Nanobody design against an SH2 domain-containing protein from eels

A tryptophan on a strand of the target, with short loop segments around it, is the most distinctive residue of this binding site. The target is an SH2 domain-containing protein from Anguilliformes, the eels, and the binder is a nanobody (VHH). All structures and binding changes described here are computed predictions, not experimental observations.

Target sequence: MFHSIYYGKISREETERLLEKYGMEGSFLARDSESVPGAFCLCVRRASFVHTYRIYWCAEGWSIKTSPEVKMQSFETLDKLIDCCRRGASDKMAALLHPLDRRALPQAGPNKELSYMEM

Starting nanobody: EVQLVESGGGLVQPGGSLRLSCAASGRTSSVTLMGWFRQAPGKGRELVASIITSSGSTYYPDSVEGRFTISRDNAKRMVYLQMNSLRAEDTAVYYCAALAAVSGSSYKNYWGQGTQVTVSS

The two are predicted to dock like this:
């Protein structure tokens, strides 16, 4: 999962553009953190805003900070972290409903064919 | 299937310098992120430097900012940690780590076995 939603180094503005243009409520993607390299940002569209959560690289794997009061749980892999976030309903985090798969994004429209098949 | 081997650890006086090396082998083209962690006696492991393979962006926590520099040589599949102005609290085992894609679209962390750095007068 993480590989398909990881957009690498894209700006906050580009993230908002992608989620607005190709996404819907609960659409999400991951990118590099601009302020904490070695961390990723999980970005979720909710109610006209993009909510951003940091994923931290730690010795036990990966952790996510959703609120200052929540004990950070470590996950062995990024895929396990994402799966846990999607399955767990939390009032501290916007729901992850629709992966914005970068391979399914057309250069010209949402939900188009996987472009990697043409390479 | 990424293998990491550290070298360059040793004993150094306070204020001294040391350069750690990490040789990567195997499926290194799938490596997205590399970095250095350290574990001091009686403490947990902590990230001290990282570099994103595609962009070259680097990160350092405040405790080492300005003193440590991570760099890479992609052609040689090497990552380096230059440590300057060393202090006693930098004494730790230093581990090279990498994030790489494995089978399909999963990602996994890989670790070296560690190299000891001791800062002592």
């Amino acid at each position: 999962m993480f590989h398909s939603i990881y957009y690498g180094k894209i700006s906050r503005e580009e993230t908002e553009r992608l989620l607005e243009k190709y996404g819907m409520e609960g659409s999400f993607l991951a990118r590099d953190s601009e302020s904490v390299p070695g961390a990723f940002c999980l970005c979720v569209r909710r109610a006209s805003f993009v909510h951003t959560y940091r994923i931290y690289w730690c010795a036990e794997g990966w952790s996510i900070k959703t609120s200052p009061e929540v004990k950070m749980q470590s996950f062995e892999t990024l895929d396990k972290l994402i799966d846990c976030c999607r399955r767990g309903a939390s009032d501290k985090m916007a729901a992850l409903l629709h992966p914005l798969d970068r391979r399914a994004l057309p250069q010209a429209g949402p939900n188009k064919e996987l472009s990697y098949m043409e390479m | 299937e990424v293998q990491l081997v550290e070298s360059g650890g040793g004993l150094v006086q306070p204020g001294g310098s040391l350069r750690l090396s990490c040789a990567a082998s195997g499926r290194t083209s799938s490596v997205t992120l590399m970095g250095w962690f350290r574990q001091a006696p009686g403490k947990g492991r902590e990230l001290v430097a990282s570099i994103i393979t595609s962009s070259g962006s680097t990160y350092y926590p405040d405790s080492v900012e300005g003193r440590f520099t991570i760099s890479r040589d992609n052609a040689k599949r090497m990552v380096y940690l230059q440590m300057n102005s060393l202090r006693a609290e930098d004494t730790a085992v230093y581990y090279c780590a990498a994030l790489a894609a494995v089978s399909g679209s999963s990602y996994k962390n890989y670790w070296g076995q560690g190299t000891q750095v001791t800062v002592s007068s």

Numbering runs sequentially along each chain and does not follow an antibody scheme. In the starting model, that tryptophan, target Trp57, lies against binder Leu33 in CDR1, Phe37 and Leu47 in the framework, Ser50 in CDR2 and Ala97 in CDR3, and it forms a hydrogen bond with binder Asn109. Each trial mutates the best design so far, called the reference, and is compared with it.

Trial 1 combines Ile52Val in CDR2 with Gly104Val in CDR3, and we'd expect this variant to bind far more strongly than the starting design. Binder Ile52 rests against target Asp32, whereas the shorter valine meets target Pro37. Binder Gly104 has no lasting contact, and valine there supplies a nonpolar side chain that reaches target His3. Both new contacts plausibly help, but the whole binder also shifts, so neither mutation can take the credit alone. The double mutant becomes the reference.

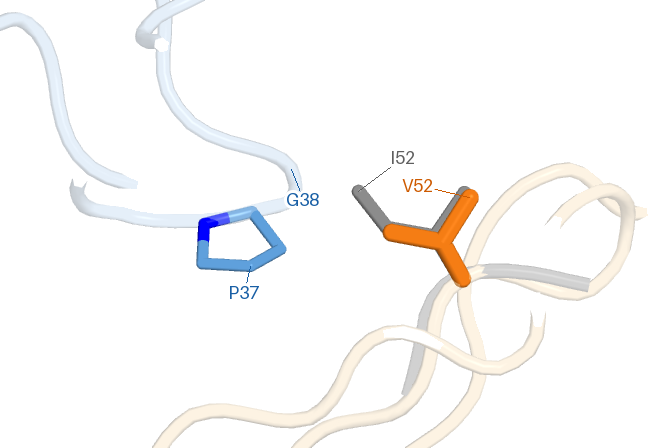
Ile52Val beside target Pro37 and Gly38, with the old binder laid onto the new pose, the old side chain in gray, the new one in orange and target residues in blue. The close-ups each come from a single predicted structure, whose polar contacts are dashed; only those that persist from model to model count as bonds in the text.

Trial 2 makes Met34Leu in CDR1. Relative to the reference, it leaves the predicted association essentially unchanged. Methionine and leucine both only graze target Trp57, so exchanging one hydrophobic side chain for the other probably matters little to the interface. The reference keeps Met34.

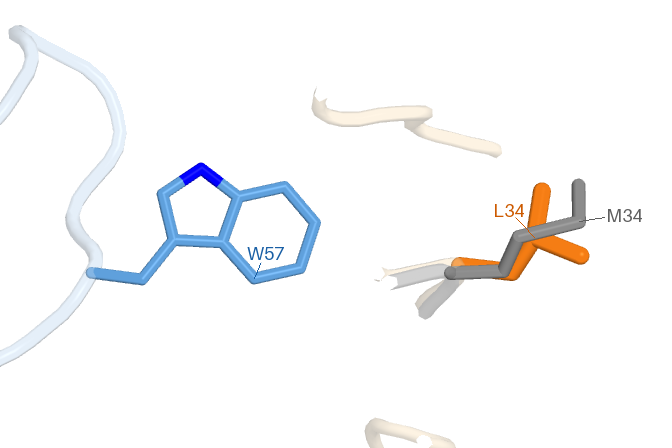
Met34Leu shown with target Trp57.

Trial 3 pairs Gly35Trp in CDR1 with Tyr59Met in CDR2, which appears to impair modelled binding severely. In the reference, binder Gly35 just brushes target Trp57, and binder Tyr59 lies against target Val36. The variant cannot be placed reliably on the target, so its contacts are unknown. An indole in place of glycine may take up room that target Trp57 needs, although this trial cannot separate the two mutations.

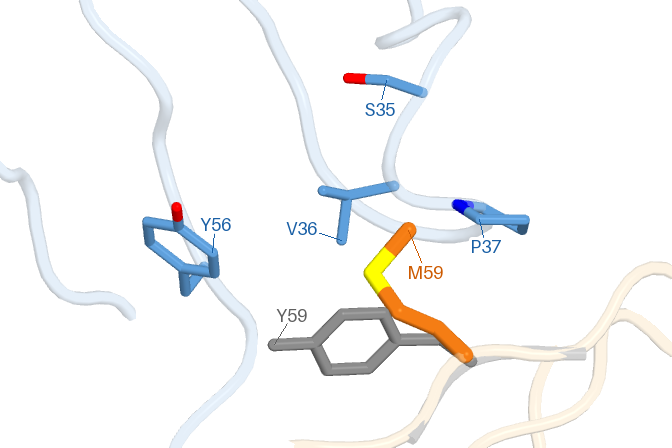
Tyr59Met with target Ser35, Val36, Pro37 and Tyr56, the variant laid onto the earlier design's pose.

Trial 4 makes Ala97Asn in CDR3, for which we'd expect much weaker binding than the reference's. The methyl group of binder Ala97 sits against target Trp57, and with asparagine no dependable binding arrangement emerges. A larger, polar amide is probably a poor fit beside the indole, where it could be buried without hydrogen-bond partners. Alanine stays.

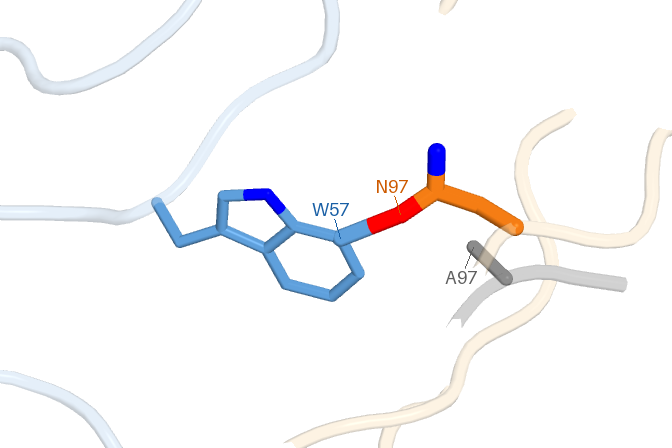
Ala97Asn shown with target Trp57.

Trial 5 makes Ser57Trp in CDR2, which weakens the computed association relative to the reference. Binder Ser57 touches target Pro37, while the tryptophan spreads along target Glu34, Ser35, Val36 and Pro37. The broader contact does not explain the loss. One possibility is that covering this partly polar stretch costs more in lost solvation than the ring recovers by packing. Serine is retained.

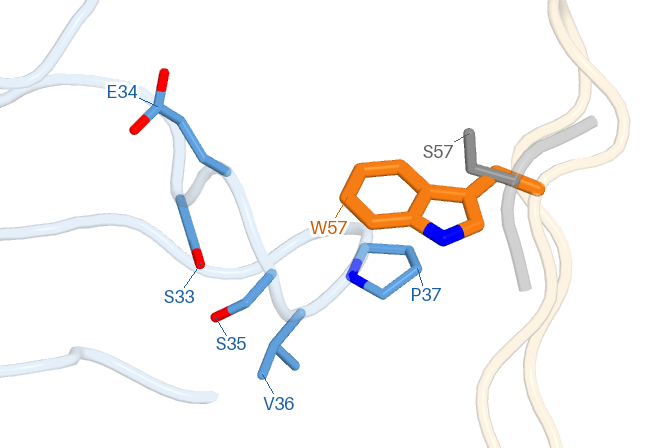
Ser57Trp with the target stretch from Ser33 to Pro37.

Trial 6 makes Gly35Ile in CDR1, and it appears to impair predicted binding greatly. Glycine's glancing contact with target Trp57 gives way to a complex too uncertain to interpret. Because the mutation is made alone, the loss belongs to binder position 35. The likely reading, which also fits trial 3, is that a bulky side chain here crowds the space for the target's indole.

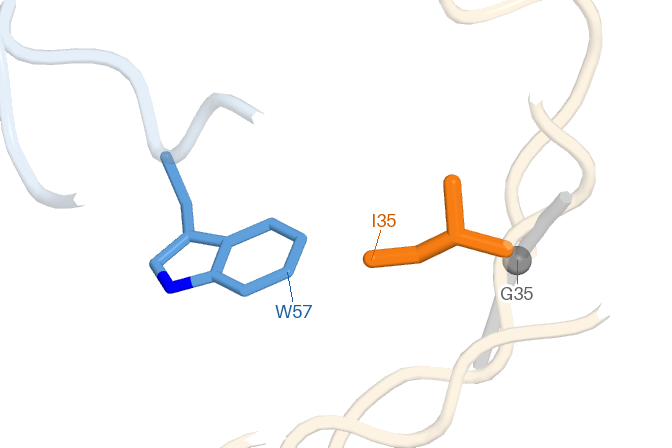
Gly35Ile shown with target Trp57.

Trial 7 introduces Leu33Glu and Gly35Arg, both in CDR1. For this variant we'd expect binding to be far weaker than the reference's. Binder Leu33 normally lies against target Gly38 and Trp57, with binder Gly35 at the edge of the same tryptophan, but the variant finds no convincing position on the target. Charged groups are costly to bury, and arginine also adds bulk where isoleucine has already fared badly. Either effect could be responsible.

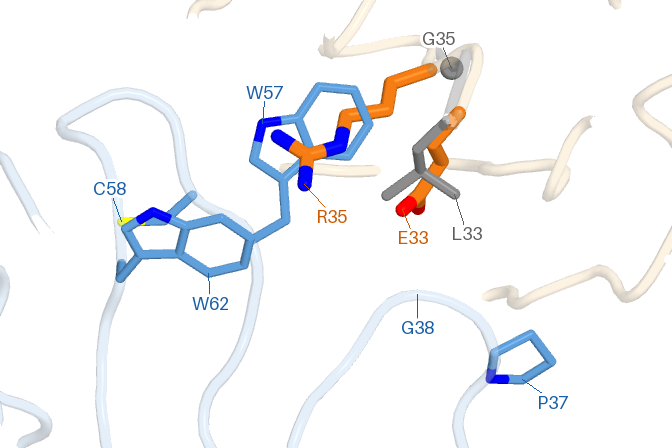
Leu33Glu and Gly35Arg with target Pro37, Gly38, Trp57, Cys58 and Trp62, the variant laid onto the earlier design's pose.

Trial 8 makes Tyr59Phe in CDR2, which does not appreciably alter the modelled association. Both rings rest on target Val36, suggesting that this contact relies on the ring and has little use for the hydroxyl. The reference keeps Tyr59.

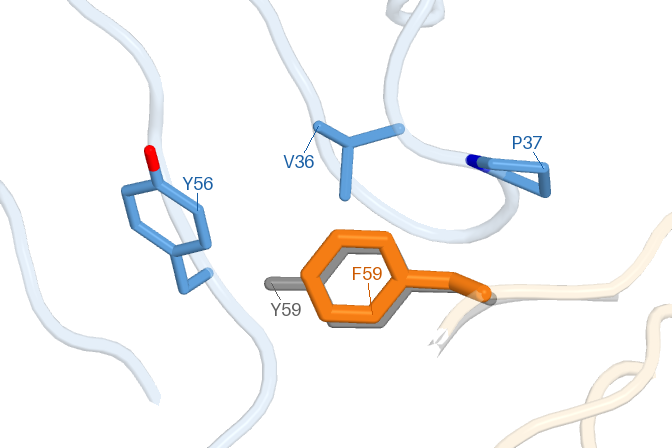
Tyr59Phe with target Val36, Pro37 and Tyr56.

Trial 9 combines Ser57Leu and Tyr59Leu in CDR2, and the pair appears to impair predicted binding. The partners stay the same, with binder position 57 on target Pro37 and binder position 59 on target Val36, so the contacts offer no clear cause. Leucine may cover the valine less well than a flat ring does, or position 57 may prefer a small residue, as trial 5 suggests. Neither mutation is kept.

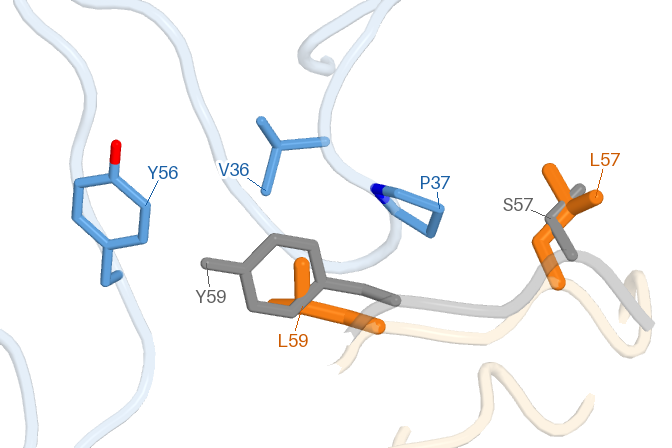
Ser57Leu and Tyr59Leu with target Val36, Pro37 and Tyr56.

Trial 10 pairs Leu33Met in CDR1 with Leu99Phe in CDR3, and we'd expect weaker binding than the reference's. Methionine preserves the contacts with target Gly38 and Trp57. Binder Leu99 bridges target Trp57 and Trp62, whereas phenylalanine leaves Trp57 and sits among target Phe40, Trp62 and Leu78. The binder shifts, and its Tyr107 loses contact with target Trp62 and Leu78, while both Tyr107 and the backbone of binder Val104 gain hydrogen bonds to target His3. The phenylalanine may be displacing Tyr107 from its hydrophobic patch at a cost the new bonds do not repay, though a contribution from methionine cannot be excluded.

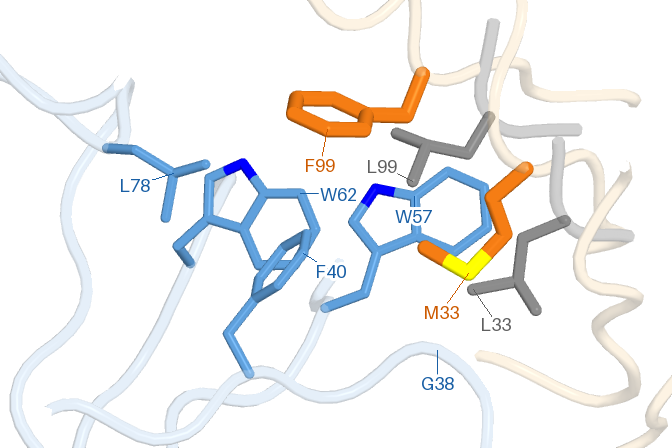
Leu99Phe and Leu33Met with target Gly38, Phe40, Trp57, Trp62 and Leu78.

Trial 11 makes Leu33Asp in CDR1 and Ser57Met in CDR2. Relative to the reference, they sharply weaken the predicted association. The original binder residues touch target Gly38 and Trp57 from position 33 and target Pro37 from position 57, and the variant yields no trustworthy complex for comparison. A carboxylate beside the target's indole is a plausible liability, in line with trial 7. However, the other variants that enlarge binder position 57 also lose ground, so the blame may be shared.

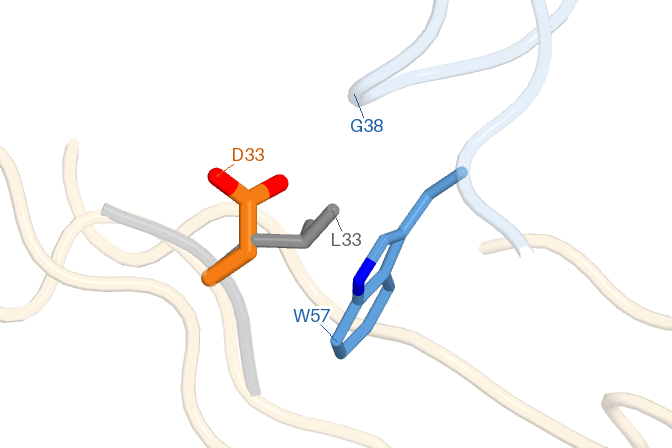
Leu33Asp with target Gly38 and Trp57, the variant laid onto the earlier design's pose.

Trial 12 makes Ser105Gly in CDR3, which appears to improve computed binding. Binder Ser105 presses against target Phe2 and His3 in a helix, while glycine only skims target Phe2 and Leu78. The gain therefore comes with less direct contact. Removing the side chain may relieve crowding against the helix, or glycine may allow a backbone conformation that suits the loop. Gly105 joins Val52 and Val104 in the reference.

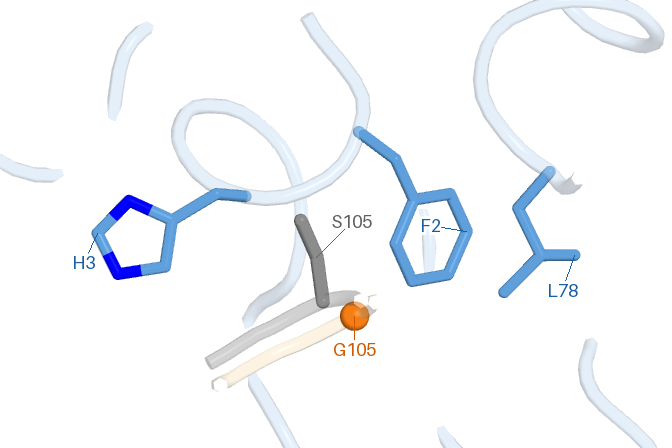
Ser105Gly with target Phe2, His3 and Leu78.

Trial 13 combines Ala100Tyr and Val102Leu in CDR3, and for this variant we'd expect stronger binding than the reference's. Neither position makes a persistent contact with the target before or after, so the contacts do not account for the gain. The larger side chains might help hold CDR3 in a useful shape, but that is conjecture, and their separate effects are unknown. Both are carried forward.

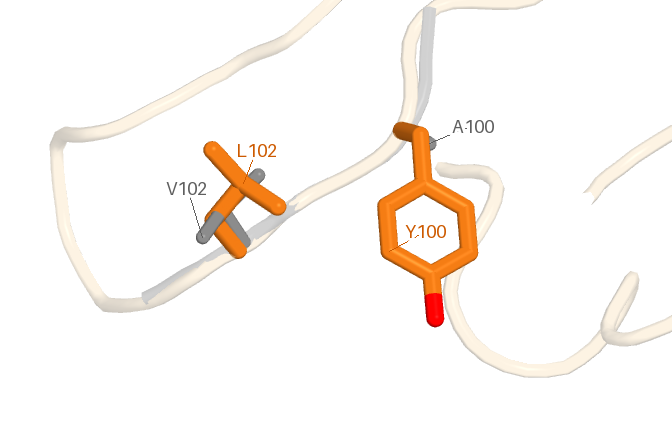
Ala100Tyr and Val102Leu, with no target residue close enough to be drawn.

Trial 14 makes Leu33Gln and Met34Leu in CDR1, which leave the predicted association about level with the reference's. Glutamine still lies against target Gly38 and Trp57 and adds a hydrogen bond to the Gly38 backbone, while binder position 34 remains marginal to target Trp57. Elsewhere, binder Leu47 and Asn109 lose their packing against that tryptophan, which may offset the new bond. Binder position 33 thus seems able to accept a neutral polar side chain. The reference is unchanged.

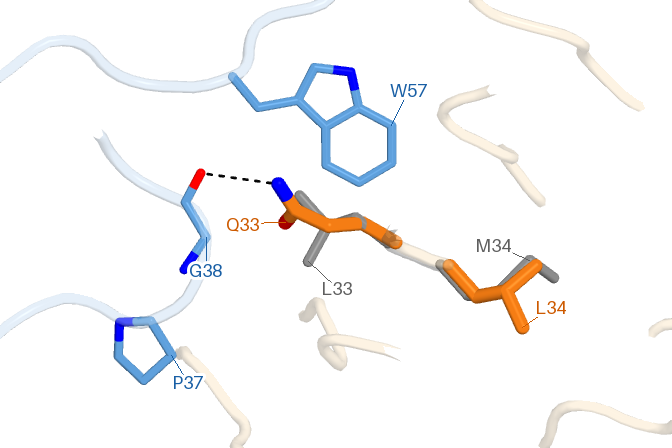
Leu33Gln and Met34Leu with target Pro37, Gly38 and Trp57.

Trial 15 makes Ala101Arg in CDR3, and it appears to have no real effect on modelled binding. Neither residue engages the target consistently, so the long, charged side chain can probably stay in solvent at little cost or benefit. Alanine is retained.

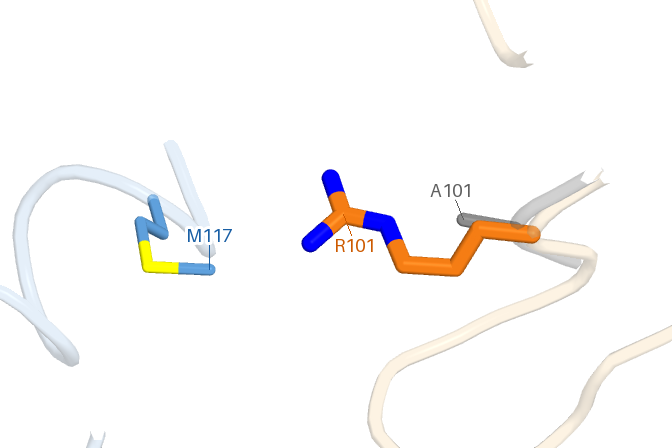
Ala101Arg shown with target Met117.

Trial 16 combines the reversion Val52Ile in CDR2 with Leu99Ile in CDR3, and we'd expect binding to be far weaker than the reference's. Binder position 52 still meets target Pro37, and binder position 99 still meets target Trp57 and Trp62, but binder Asn109 no longer packs against Trp57. So modest a change hardly explains so large a loss. Isoleucine branches closer to the backbone than leucine and may fit the two tryptophans poorly, or the extra carbon at position 52 may crowd the proline. Val52 and Leu99 stay.

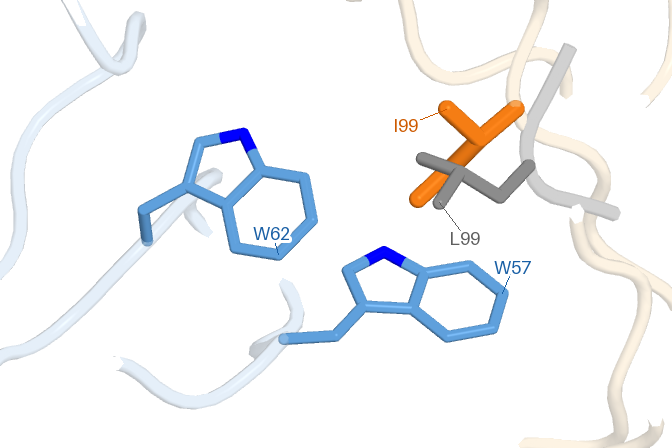
Leu99Ile with target Trp57 and Trp62.

Trial 17 pairs Tyr59Pro in CDR2 with Gly105Val in CDR3. Relative to the reference, they greatly weaken the computed association. Proline keeps the contact with target Val36 and adds target Ser35, while binder Thr58 takes over from binder Ser57 against target Pro37, suggesting that CDR2 rearranges. Binder Val105 meets target Phe2, His3 and Tyr6, where glycine makes only light contact with the helix. Proline may distort the backbone, and valine may bring back the crowding proposed in trial 12. Neither is kept.

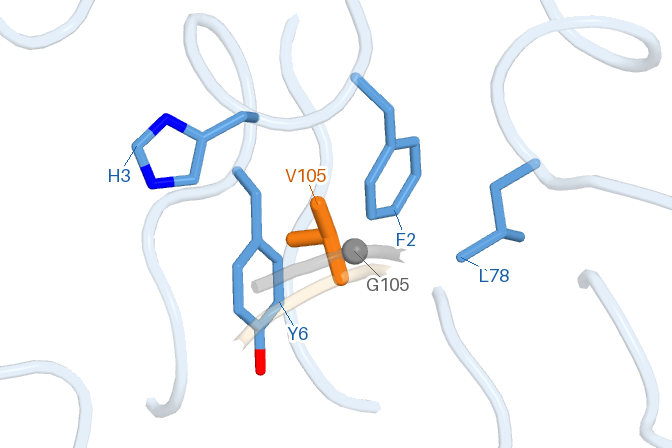
Gly105Val with target Phe2, His3, Tyr6 and Leu78.

Trial 18 makes Thr58Ile in CDR2 and Asn109Trp in CDR3, which appear to impair predicted binding severely. Binder Thr58 scarcely reaches target Pro37, whereas binder Asn109 both lies against target Trp57 and hydrogen-bonds to it. The variant has no reliable placement on the target. Replacing that compact amide with a bulky indole is the likelier cause, though it is not tested alone.

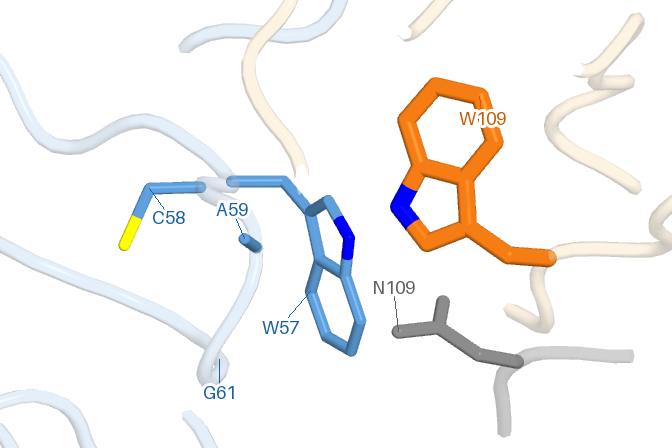
Asn109Trp with target Trp57, Cys58, Ala59 and Gly61.

The best design overall is the one from trial 13, carrying Ile52Val, Ala100Tyr, Val102Leu, Gly104Val and Ser105Gly. It is predicted to bind far better than the starting nanobody, and its interface is modelled with confidence.

Final nanobody: EVQLVESGGGLVQPGGSLRLSCAASGRTSSVTLMGWFRQAPGKGRELVASIVTSSGSTYYPDSVEGRFTISRDNAKRMVYLQMNSLRAEDTAVYYCAALYALSVGSYKNYWGQGTQVTVSS

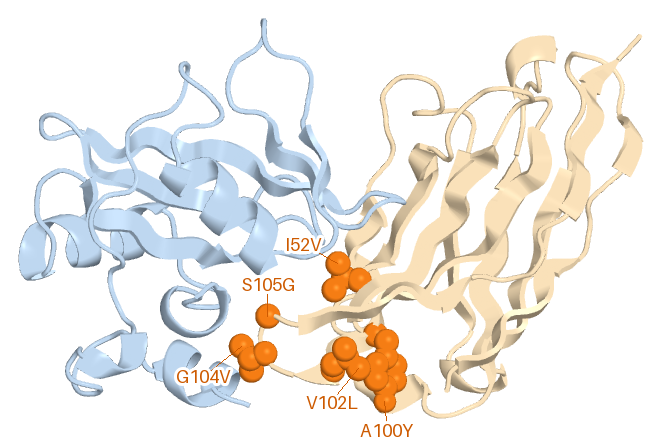
The whole final complex, with the target in pale blue, the binder in pale orange and the side chains that differ from the start as orange spheres.

The predictions favor, above all, a binder that makes a close-fitting, mostly nonpolar pocket for target Trp57. Binder Leu33, Phe37, Leu47, Ser50, Ala97 and Leu99 line it, Asn109 supplies a hydrogen bond, and Gly35 seems to leave the necessary room. The favored choices are glycine at 35, alanine at 97, leucine at 99, asparagine at 109 and an uncharged residue such as leucine or glutamine at 33. Beside the pocket, binder Phe37 and Trp111 cover target Ala59, and binder Tyr107 covers target Phe40, Trp62 and Leu78, although no trial mutates these binder residues.

Along the target's Val36 and Pro37 loop, the predictions favor valine at binder position 52, a small serine at 57 and an aromatic ring at 59. Against the target helix bearing Phe2 and His3, they favor valine at binder position 104 followed by glycine, with Tyr100 and Leu102 kept as a pair away from the interface. Several of these preferences rest on paired mutations. The clearest things to avoid in the binder are bulk at 35 or 57 and a larger polar residue at 97, followed more tentatively by negative charge at 33, a differently shaped side chain at 99, proline at 59 and added bulk at 105 or 109. On this target, predicted binding follows the fit of the contacts more closely than their extent.